# Tuning a minibinder against an FMN-binding domain protein

The target is an FMN-binding domain-containing protein from a Bdellovibrionales bacterium.

Target sequence: MRQMKVALITLMFCLCIENSSAVEFEKMGQAIAKTLGTTKAFKGTVEVQGEAATVYYSKDGSGQPKKIAIVQKGIYEPNCSHTWVVGLDAKSVKVEGIRVVEMSCPHAFPTKKSSFLSQYVGRGPASVKKLSGEVHTVAKATGSSELTTTAVTKAILAAKQFAKGF

Starting minibinder: QEEEIIRLEMLRRLIEELEKLRNRVMNEEEVRISDNGIKSRSKDTAEREAYVREIRRLERRIRRLL

Computed backbone of the complex, before any changes:
Amino acid sequence: MRQMKVALITLMFCLCIENSSAVEFEKMGQAIAKTLGTTKAFKGTVEVQGEAATVYYSKDGSGQPKKIAIVQKGIYEPNCSHTWVVGLDAKSVKVEGIRVVEMSCPHAFPTKKSSFLSQYVGRGPASVKKLSGEVHTVAKATGSSELTTTAVTKAILAAKQFAKGF
Amino acid sequence: QEEEIIRLEMLRRLIEELEKLRNRVMNEEEVRISDNGIKSRSKDTAEREAYVREIRRLERRIRRLL
């Protein structure tokens, strides 16, 4: 009885500690390189809605952009941080995948599941106004789900702006 | 005439493409991605030489249309 009660208290304490620290699921460089399919890449900048956005990209054999990787960050208040790498096809400007680099809140972890993230695959500029209405949020993680939609929307707009200038 | 309109439209497209290419040369950075971060690559002349050749090609085409 006493040892089991101590173990339960210790387990609860460990869970609280994990809730207060960020978890890195993948190194940022790994996420970008896997998204682009290469470690030899290019970096550019575009302006989206008055803010600078960094664009990482690979090139095809003709020197045209092939794949795009855009880092997005978001905070679900007060302190639930998120970092994503959004991958897009440079020609179609459609999302190919999303990699979650880190989250600081365990309740957000279900939003890294492929069942949720796959909803963004194939989305492009024509989808940005519809995304919030068509994406099914994760139960008990609605805030993080909505932040993911915001991050993907910003990434699509940055990729669109980048493709215009190339 | 119609021929002049075609010439001016081609000139406009070439100037636009030249501006895009010049902006790319100024703003594009070649990088090497590793687990620890992203490092600029210094002095990769092959990509710059390709851009310079295309810039010169566009400049020649524009000159011929002027």
């Amino acid at each position: 009885m006493r040892q089991m009660k101590v173990a339960l208290i210790t387990l609860m304490f460990c869970l609280c500690i994990e809730n207060s620290s960020a978890v890195e699921f993948e190194k940022m460089g790994q996420a970008i390189a896997k998204t682009l399919g290469t470690t030899k890449a290019f970096k550019g900048t575009v302006e989206v809605q008055g803010e600078a956005a960094t664009v990482y990209y690979s090139k095809d054999g003709s020197g045209q952009p092939k794949k795009i990787a855009i880092v997005q960050k978001g905070i679900y208040e007060p302190n639930c941080s998120h970092t994503w790498v959004v991958g897009l096809d440079a020609k179609s400007v459609k999302v190919e995948g999303i990699r979650v680099v880190e989250m600081s809140c365990p309740h957000a972890f279900p939003t890294k599941k492929s069942s949720f993230l796959s909803q963004y695959v194939g989305r492009g500029p024509a989808s940005v106004k519809k995304l919030s209405g068509e994406v099914h949020t994760v139960a008990k993680a609605t805030g993080s789900s909505e932040l993911t939609t915001t991050a993907v929307t910003k990434a699509i707009l940055a990729a669109k702006q980048f493709a215009k200038g190339f | 005439q119609e021929e002049e309109i075609i010439r001016l439209e081609m000139l406009r497209r070439l100037i636009e493409e030249l501006e895009k290419l010049r902006n790319r040369v100024m703003n594009e950075e070649e990088v090497r991605i590793s687990d620890n971060g992203i490092k600029s690559r210094s002095k990769d002349t092959a990509e710059r030489e390709a851009y310079v050749r295309e810039i010169r090609r566009l400049e020649r085409r524009i000159r011929r249309l002027l």

All structures and binding outcomes here are computed predictions, not laboratory measurements.

## 1. What do Asn23Ile, Arg32Glu and Ile33Val do for the binder?

Together they are predicted to boost binding. On the binder's first strand, the smaller Val33 does everything isoleucine did, nestling against target Gly29, Ile32, Ala33 and Thr39 and making a backbone hydrogen bond with Thr39. Nearby, binder Ser34 gains a backbone bond with target Gln30, and binder Ile38 meets target Ile32.

Binder Arg32 rested on target Thr39, whereas Glu32 only grazes Thr39 and Lys40, though its negative charge may suit that lysine better. Position 23 makes no lasting contact before or after. No single substitution can claim the credit, and all three enter the working design.

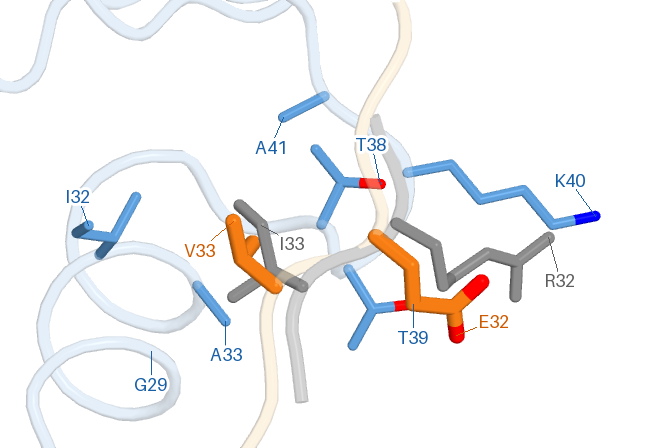
Ile33Val and Arg32Glu, with old side chains in gray, new ones in orange, and target residues including Ile32, Thr39 and Lys40 in blue. Dashes in these pictures mark polar contacts in a single prediction; a bond that most other predictions lack is treated as absent in the text.

## 2. How does a candidate with Met26Lys, Ala46Pro and Arg64Glu fare?

It ranks better and becomes the working design. In the binder's first helix, Met26 had no stable partner, but Lys26 forms a backbone hydrogen bond with target Thr45. Binder Ile23 also settles against target Phe162, Lys164 and Gly165, while binder Glu28 lets go of target Phe42 and Tyr57.

Positions 46 and 64, in the binder's second helix, stay clear of the target. Since the new bond does not use lysine's side chain, the gain may reflect a shift in how the first helix sits, which any of the substitutions could cause.

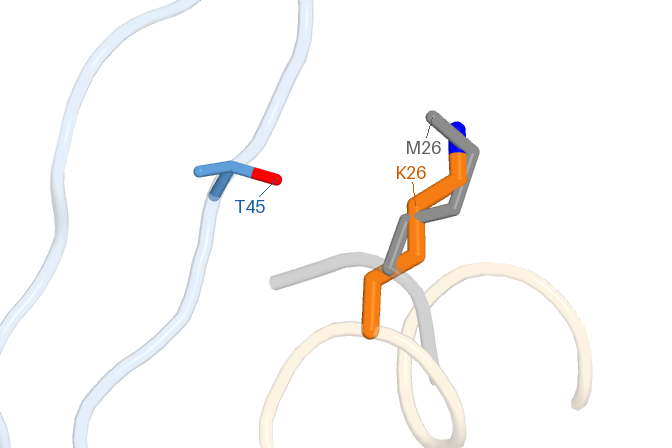
Met26Lys beside target Thr45, with the old binder laid onto the new pose.

## 3. What happens with Glu28Arg, Glu32Lys and Ser34Thr?

This set is predicted to diminish binding and is dropped. Binder loop residue Glu28 formed a salt bridge, a pairing of opposite charges, with target Lys59. Arginine cannot, and leans on target Phe166 instead. Binder Thr34 loses serine's backbone bond with target Gln30 and just brushes Gly29.

The first helix loosens too, with binder Lys20 leaving target Gly165 and binder Ile23 leaving target Phe162 and Lys164. A new hydrogen bond from binder Lys32 to target Thr39 apparently cannot cover these losses.

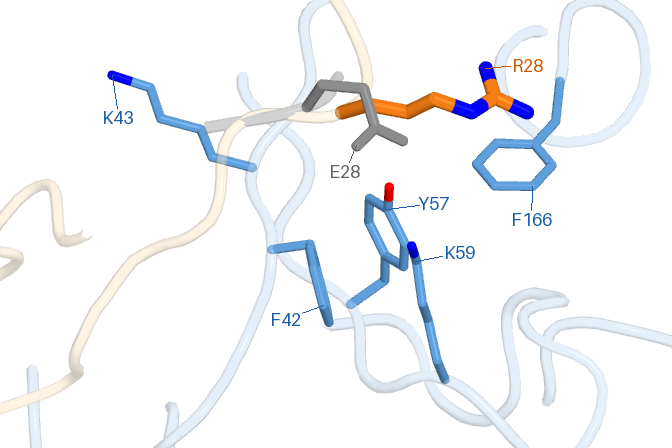
Glu28Arg among target Phe42, Lys43, Tyr57, Lys59 and Phe166.

## 4. What does Asn27Ala change?

Alanine ranks better and joins the working design. In the loop before the binder's first strand, Asn27 touched target Gly44 and Phe162 and hydrogen-bonded to the backbone of Thr45. Ala27 gives those up, keeps its backbone bond to target Tyr57, and now sits against that tyrosine. Binder Val31 loses touch with target Tyr56.

More contact is evidently not always better. A small methyl group may suit this aromatic neighborhood more than a polar amide, which must shed water to fit.

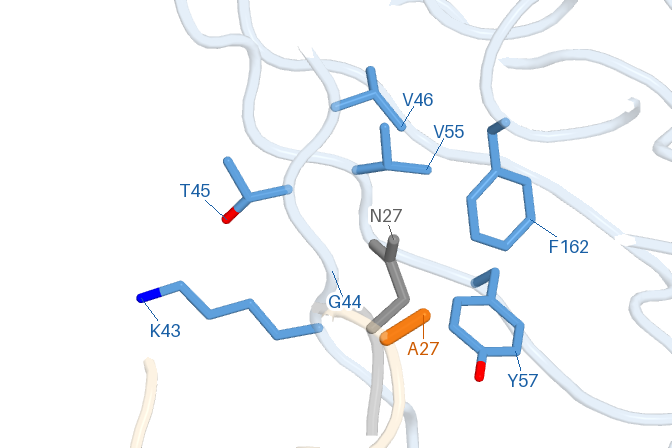
Asn27Ala with target residues including Gly44, Thr45, Tyr57 and Phe162.

## 5. What is the effect of Asn36Lys?

The ranking hardly moves, so Asn36 stays. Neither side chain engages the target from this loop between the binder's strands, leaving the added charge without a partner. Binder Val31 regains target Tyr56, to no evident benefit.

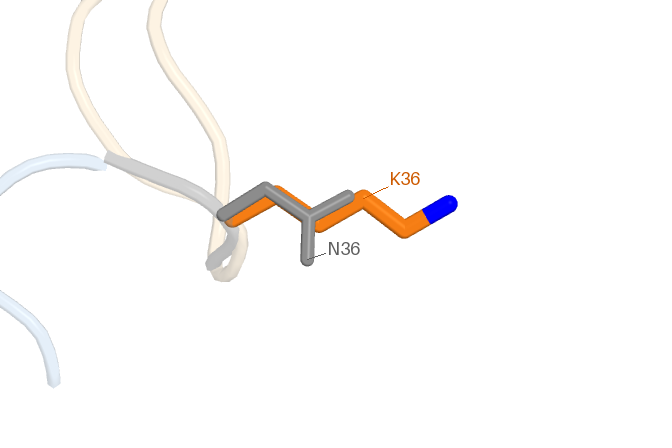
Asn36Lys, with no target residue close enough to draw.

## 6. How does reversing a charge with Glu29Lys play out?

The reversal is predicted to diminish binding, and Glu29 is retained. Both versions of this binder strand residue lie against target Lys43 and share a backbone hydrogen bond with it, and binder Val31 even picks up target Tyr56. Charge is the likely difference: glutamate complements the target's lysine, while another lysine would repel it.

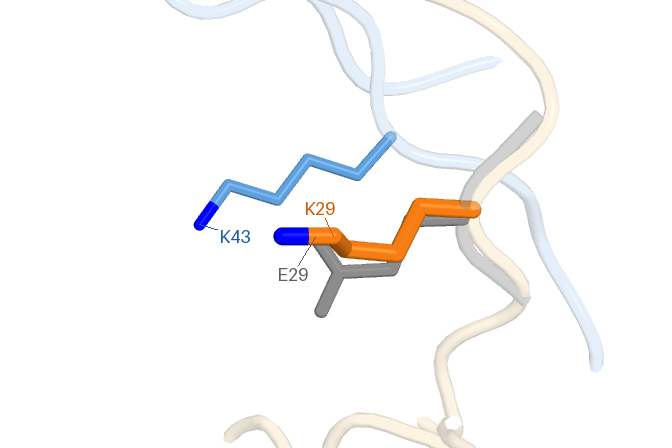
Glu29Lys next to target Lys43.

## 7. What about Gln1Ser?

Predicted binding is essentially unchanged, and the substitution is left out. The binder's first residue has no steady hold on the target as either glutamine or serine.

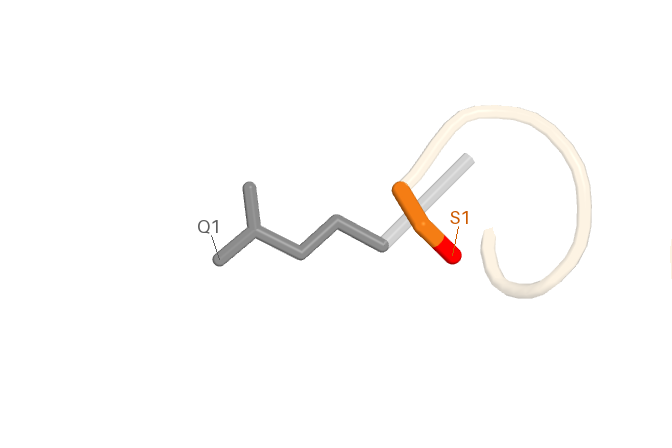
Gln1Ser, with no target residue within drawing range.

## 8. Where do Ile6Glu, Ala50Arg and Leu66Gln leave the design?

The candidate ranks level with the working design and is not adopted. These positions lie in the binder's first helix, second helix and tail. All become more polar, but none engages the target before or after, which probably explains the tie.

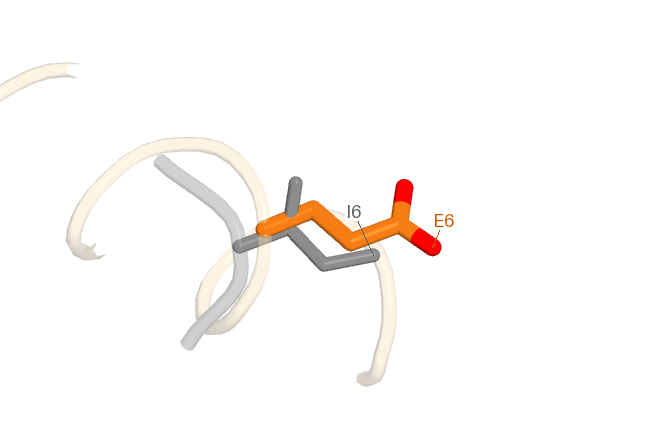
Ile6Glu, with no target residue near enough to show.

## 9. What does Gly37Pro do?

Proline ranks worse, so glycine stays. Binder Gly37 only skimmed target Gly29, and Pro37 makes no lasting contact. Its neighbors change more: binder Asp35 comes off target Lys27, and binder Ile38 comes off target Ile32.

Glycine can adopt backbone angles that proline's ring forbids, so the turn between the strands may be distorted. Gains elsewhere, from binder Ala27, Val31 and Glu32 to target Phe162, Tyr56 and Thr39 respectively, do not appear to compensate.

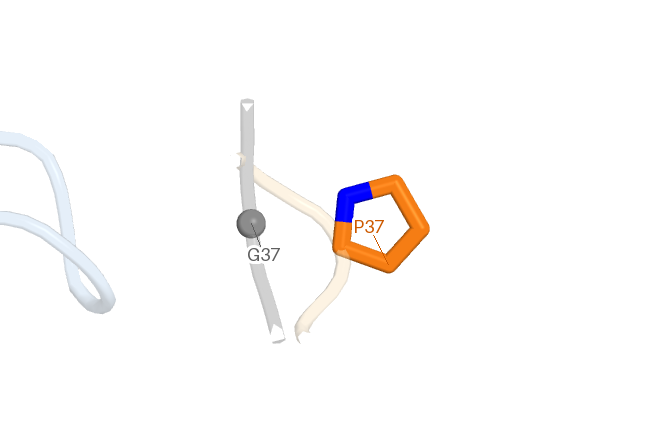
Gly37Pro, with no target residue close enough to appear.

## 10. What does Ala50Arg do alone?

It leaves predicted binding about where it was, just as it did in candidate 8, and is not kept. Even the long arginine finds no regular target partner from this spot on the binder's second helix.

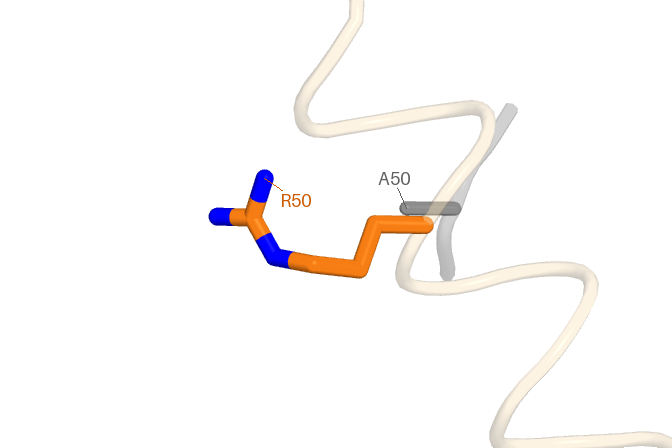
Ala50Arg, with no target residue in drawing range.

## 11. How do Arg24Lys, Lys26Arg and Glu29Ala fare together?

They rank far worse and are discarded. The binder can no longer be placed reliably, so its new contacts are unknown. In the working design, binder Arg24 hydrogen-bonds to the backbone of target Gly165 and rests on Phe166, while binder Lys26 and Glu29 pair backbones with target Thr45 and Lys43.

Lysine keeps arginine's charge but lacks its broad, flat tip, and alanine removes the negative charge beside target Lys43. Either could matter, as could the change at position 26.

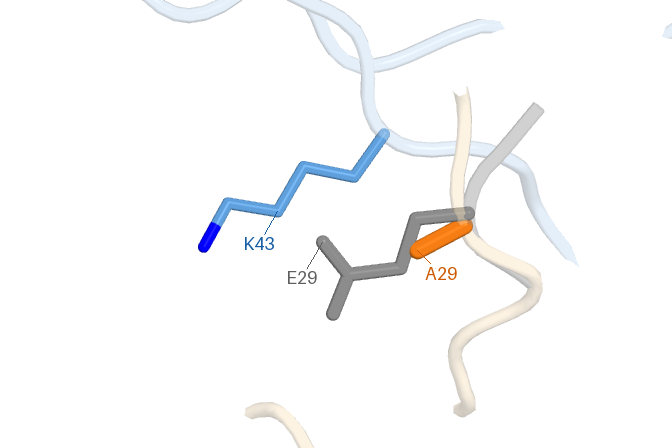
Glu29Ala beside target Lys43.

## 12. What comes of Arg13Glu?

The candidate ranks about the same, and Arg13 remains. This charge reversal falls on a stretch of the binder's first helix where neither side chain holds the target, in contrast to the reversal at position 29.

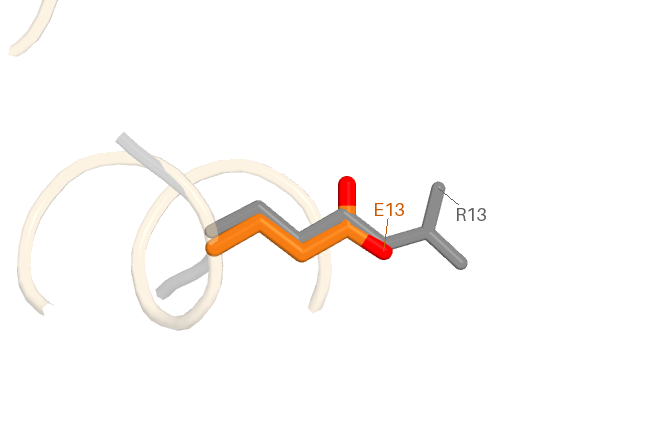
Arg13Glu, with no target residue near enough to include.

## 13. What follows from Glu28Ser, Ser42Asp and Leu58Val?

Predicted binding holds roughly steady, and the working design stands. Binder Ser28 forfeits the salt bridge with target Lys59 and only glances off Lys43, while positions 42 and 58 remain out of contact.

However, binder Glu47 now pairs with target Lys59, and binder Ala27 and Glu32 settle against target Phe162 and Thr39 respectively. These gains may offset the loss, suggesting that the lysine's partner need not come from position 28.

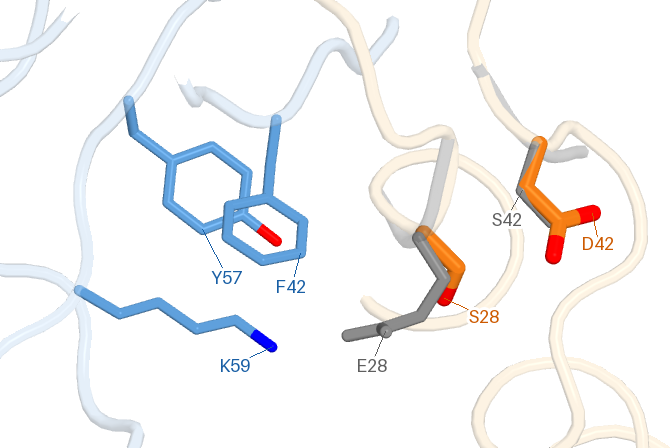
Glu28Ser and Ser42Asp with target Phe42, Tyr57 and Lys59.

## 14. What do Lys20Thr, Lys26His and Arg41Ile bring?

The trio ranks worse and is set aside. Binder Thr20 keeps lysine's contact with target Gly165 and adds a hydrogen bond to the backbone of Lys164. Binder His26 preserves the backbone bond with target Thr45, and Ile41, on the binder's second strand, removes a positive charge near target Lys40 without making contacts of its own. All this looks harmless or helpful, so the contacts do not explain the result.

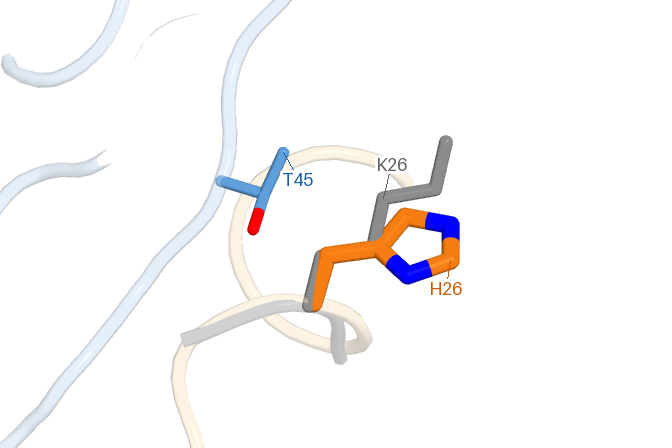
Lys26His next to target Thr45.

## 15. How does the binder respond to Lys20Thr, Ile23Thr and Val33Asn?

These are predicted to diminish binding sharply and are not carried forward. No dependable bound arrangement emerges. Previously, binder Lys20 touched target Gly165, binder Ile23 covered target Phe162, Lys164 and Gly165, and binder Val33 sat in the patch around target Ile32 and Ala33. Making both hydrophobic side chains polar plausibly weakens separate anchors at once, though the individual effects cannot be untangled.

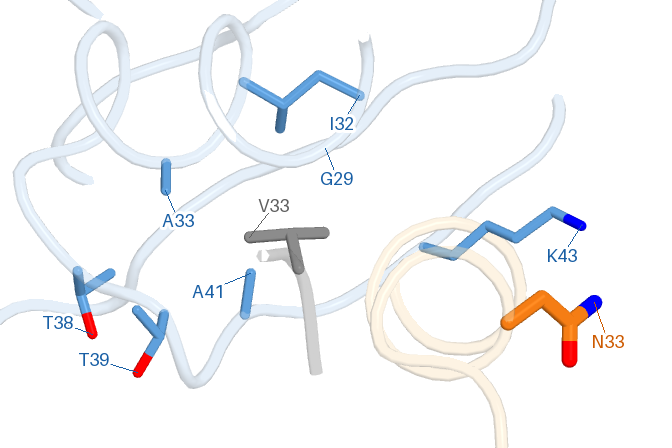
Val33Asn near target Gly29, Ile32, Ala33 and Thr39, with the candidate laid onto the earlier design's pose.

## 16. What about Arg24Glu, Lys26Leu and Val33Phe?

This candidate ranks far worse and is rejected, with its position on the target left uncertain. Glutamate may be unable to replace binder Arg24 against target Gly165 and Phe166, while leucine could in principle keep position 26's backbone bond with target Thr45. Phenylalanine keeps binder position 33 hydrophobic, but may be too bulky for the patch around target Ile32, which accepts valine and isoleucine.

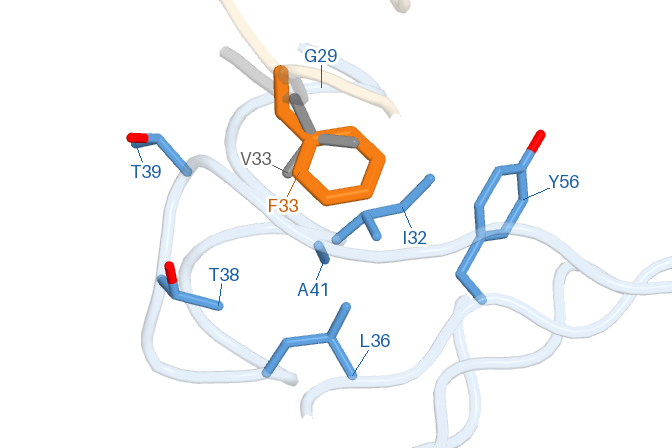
Val33Phe among target residues including Ile32, Leu36, Thr39 and Tyr56.

## 17. What results from Ala27Trp, Val31Asn and Val33Phe?

The combination is predicted to diminish binding greatly and is not kept. With no trustworthy complex to inspect, the old contacts offer the only clues. Tryptophan puts a large ring where binder Ala27 fitted against target Tyr57. Asparagine puts a polar group where binder Val31 lay across target Ala41, Phe42 and Lys43, pairing backbones with Ala41. Val33Phe again accompanies a steep fall, but is not tested alone.

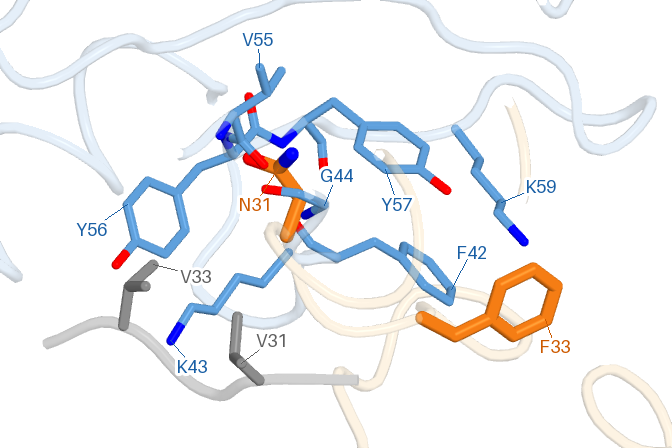
Val33Phe and Val31Asn with target residues including Phe42, Lys43 and Tyr56, the candidate laid onto the earlier design's pose.

## 18. What does Glu29Trp change?

Tryptophan ranks worse, and Glu29 stays. Like glutamate and lysine, it lies against target Lys43 and keeps the backbone hydrogen bond. Because a neutral replacement also falls short, repulsion cannot be the whole story at this binder position. Losing the negative charge beside the target's lysine would fit both results, as well as the candidate containing Glu29Ala.

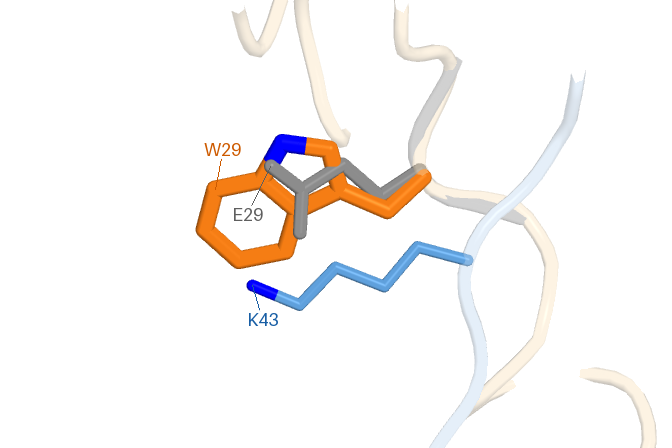
Glu29Trp beside target Lys43.

## The resulting design

The best design is candidate 4, which ranks far better than the start and has a confidently predicted interface. It carries Asn23Ile, Met26Lys, Asn27Ala, Arg32Glu, Ile33Val, Ala46Pro and Arg64Glu.

Its sequence: QEEEIIRLEMLRRLIEELEKLRIRVKAEEEVEVSDNGIKSRSKDTPEREAYVREIRRLERRIRELL

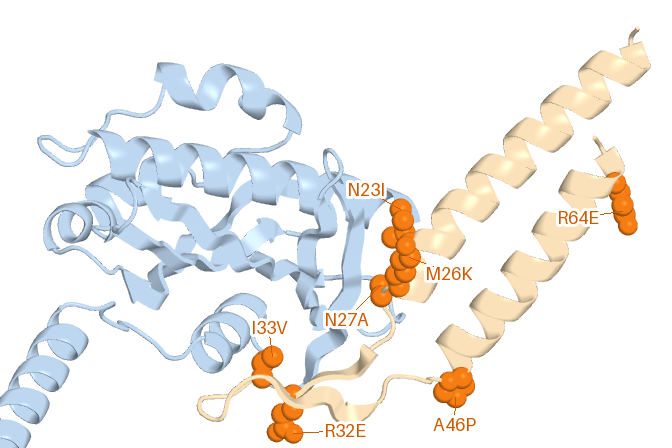
The whole final complex, with the target in pale blue, the binder in pale orange, and side chains that differ from the start as orange spheres.

## What this target wants from a binder

The predictions favor a binder strand running along the target's own, with binder Glu29, Val31 and Val33 making backbone bonds to target Lys43, Ala41 and Thr39 respectively. Glutamate is preferred at 29, probably for its charge. Compact hydrophobic side chains appear to suit 31 and 33, although that evidence comes from combined substitutions.

Before the strand, the favored design sets hydrophobic Ile23 and long, hydrogen-bonding Arg24 against the target's C-terminal end, bonds the backbone of position 26 to target Thr45, and tucks a small alanine at 27 against target Tyr57. It also offers target Lys59 an acidic partner. After the strand, Gly37 seems to let the turn hold binder Asp35 and Ile38 against the target.

The predictions disfavor lysine or tryptophan at 29, proline at 37, and combinations that replace Arg24, make the hydrophobic anchors polar, or put large rings at 27 and 33. The substitutions tried at noncontacting positions such as 1, 13, 36 and 50 make little difference to predicted binding.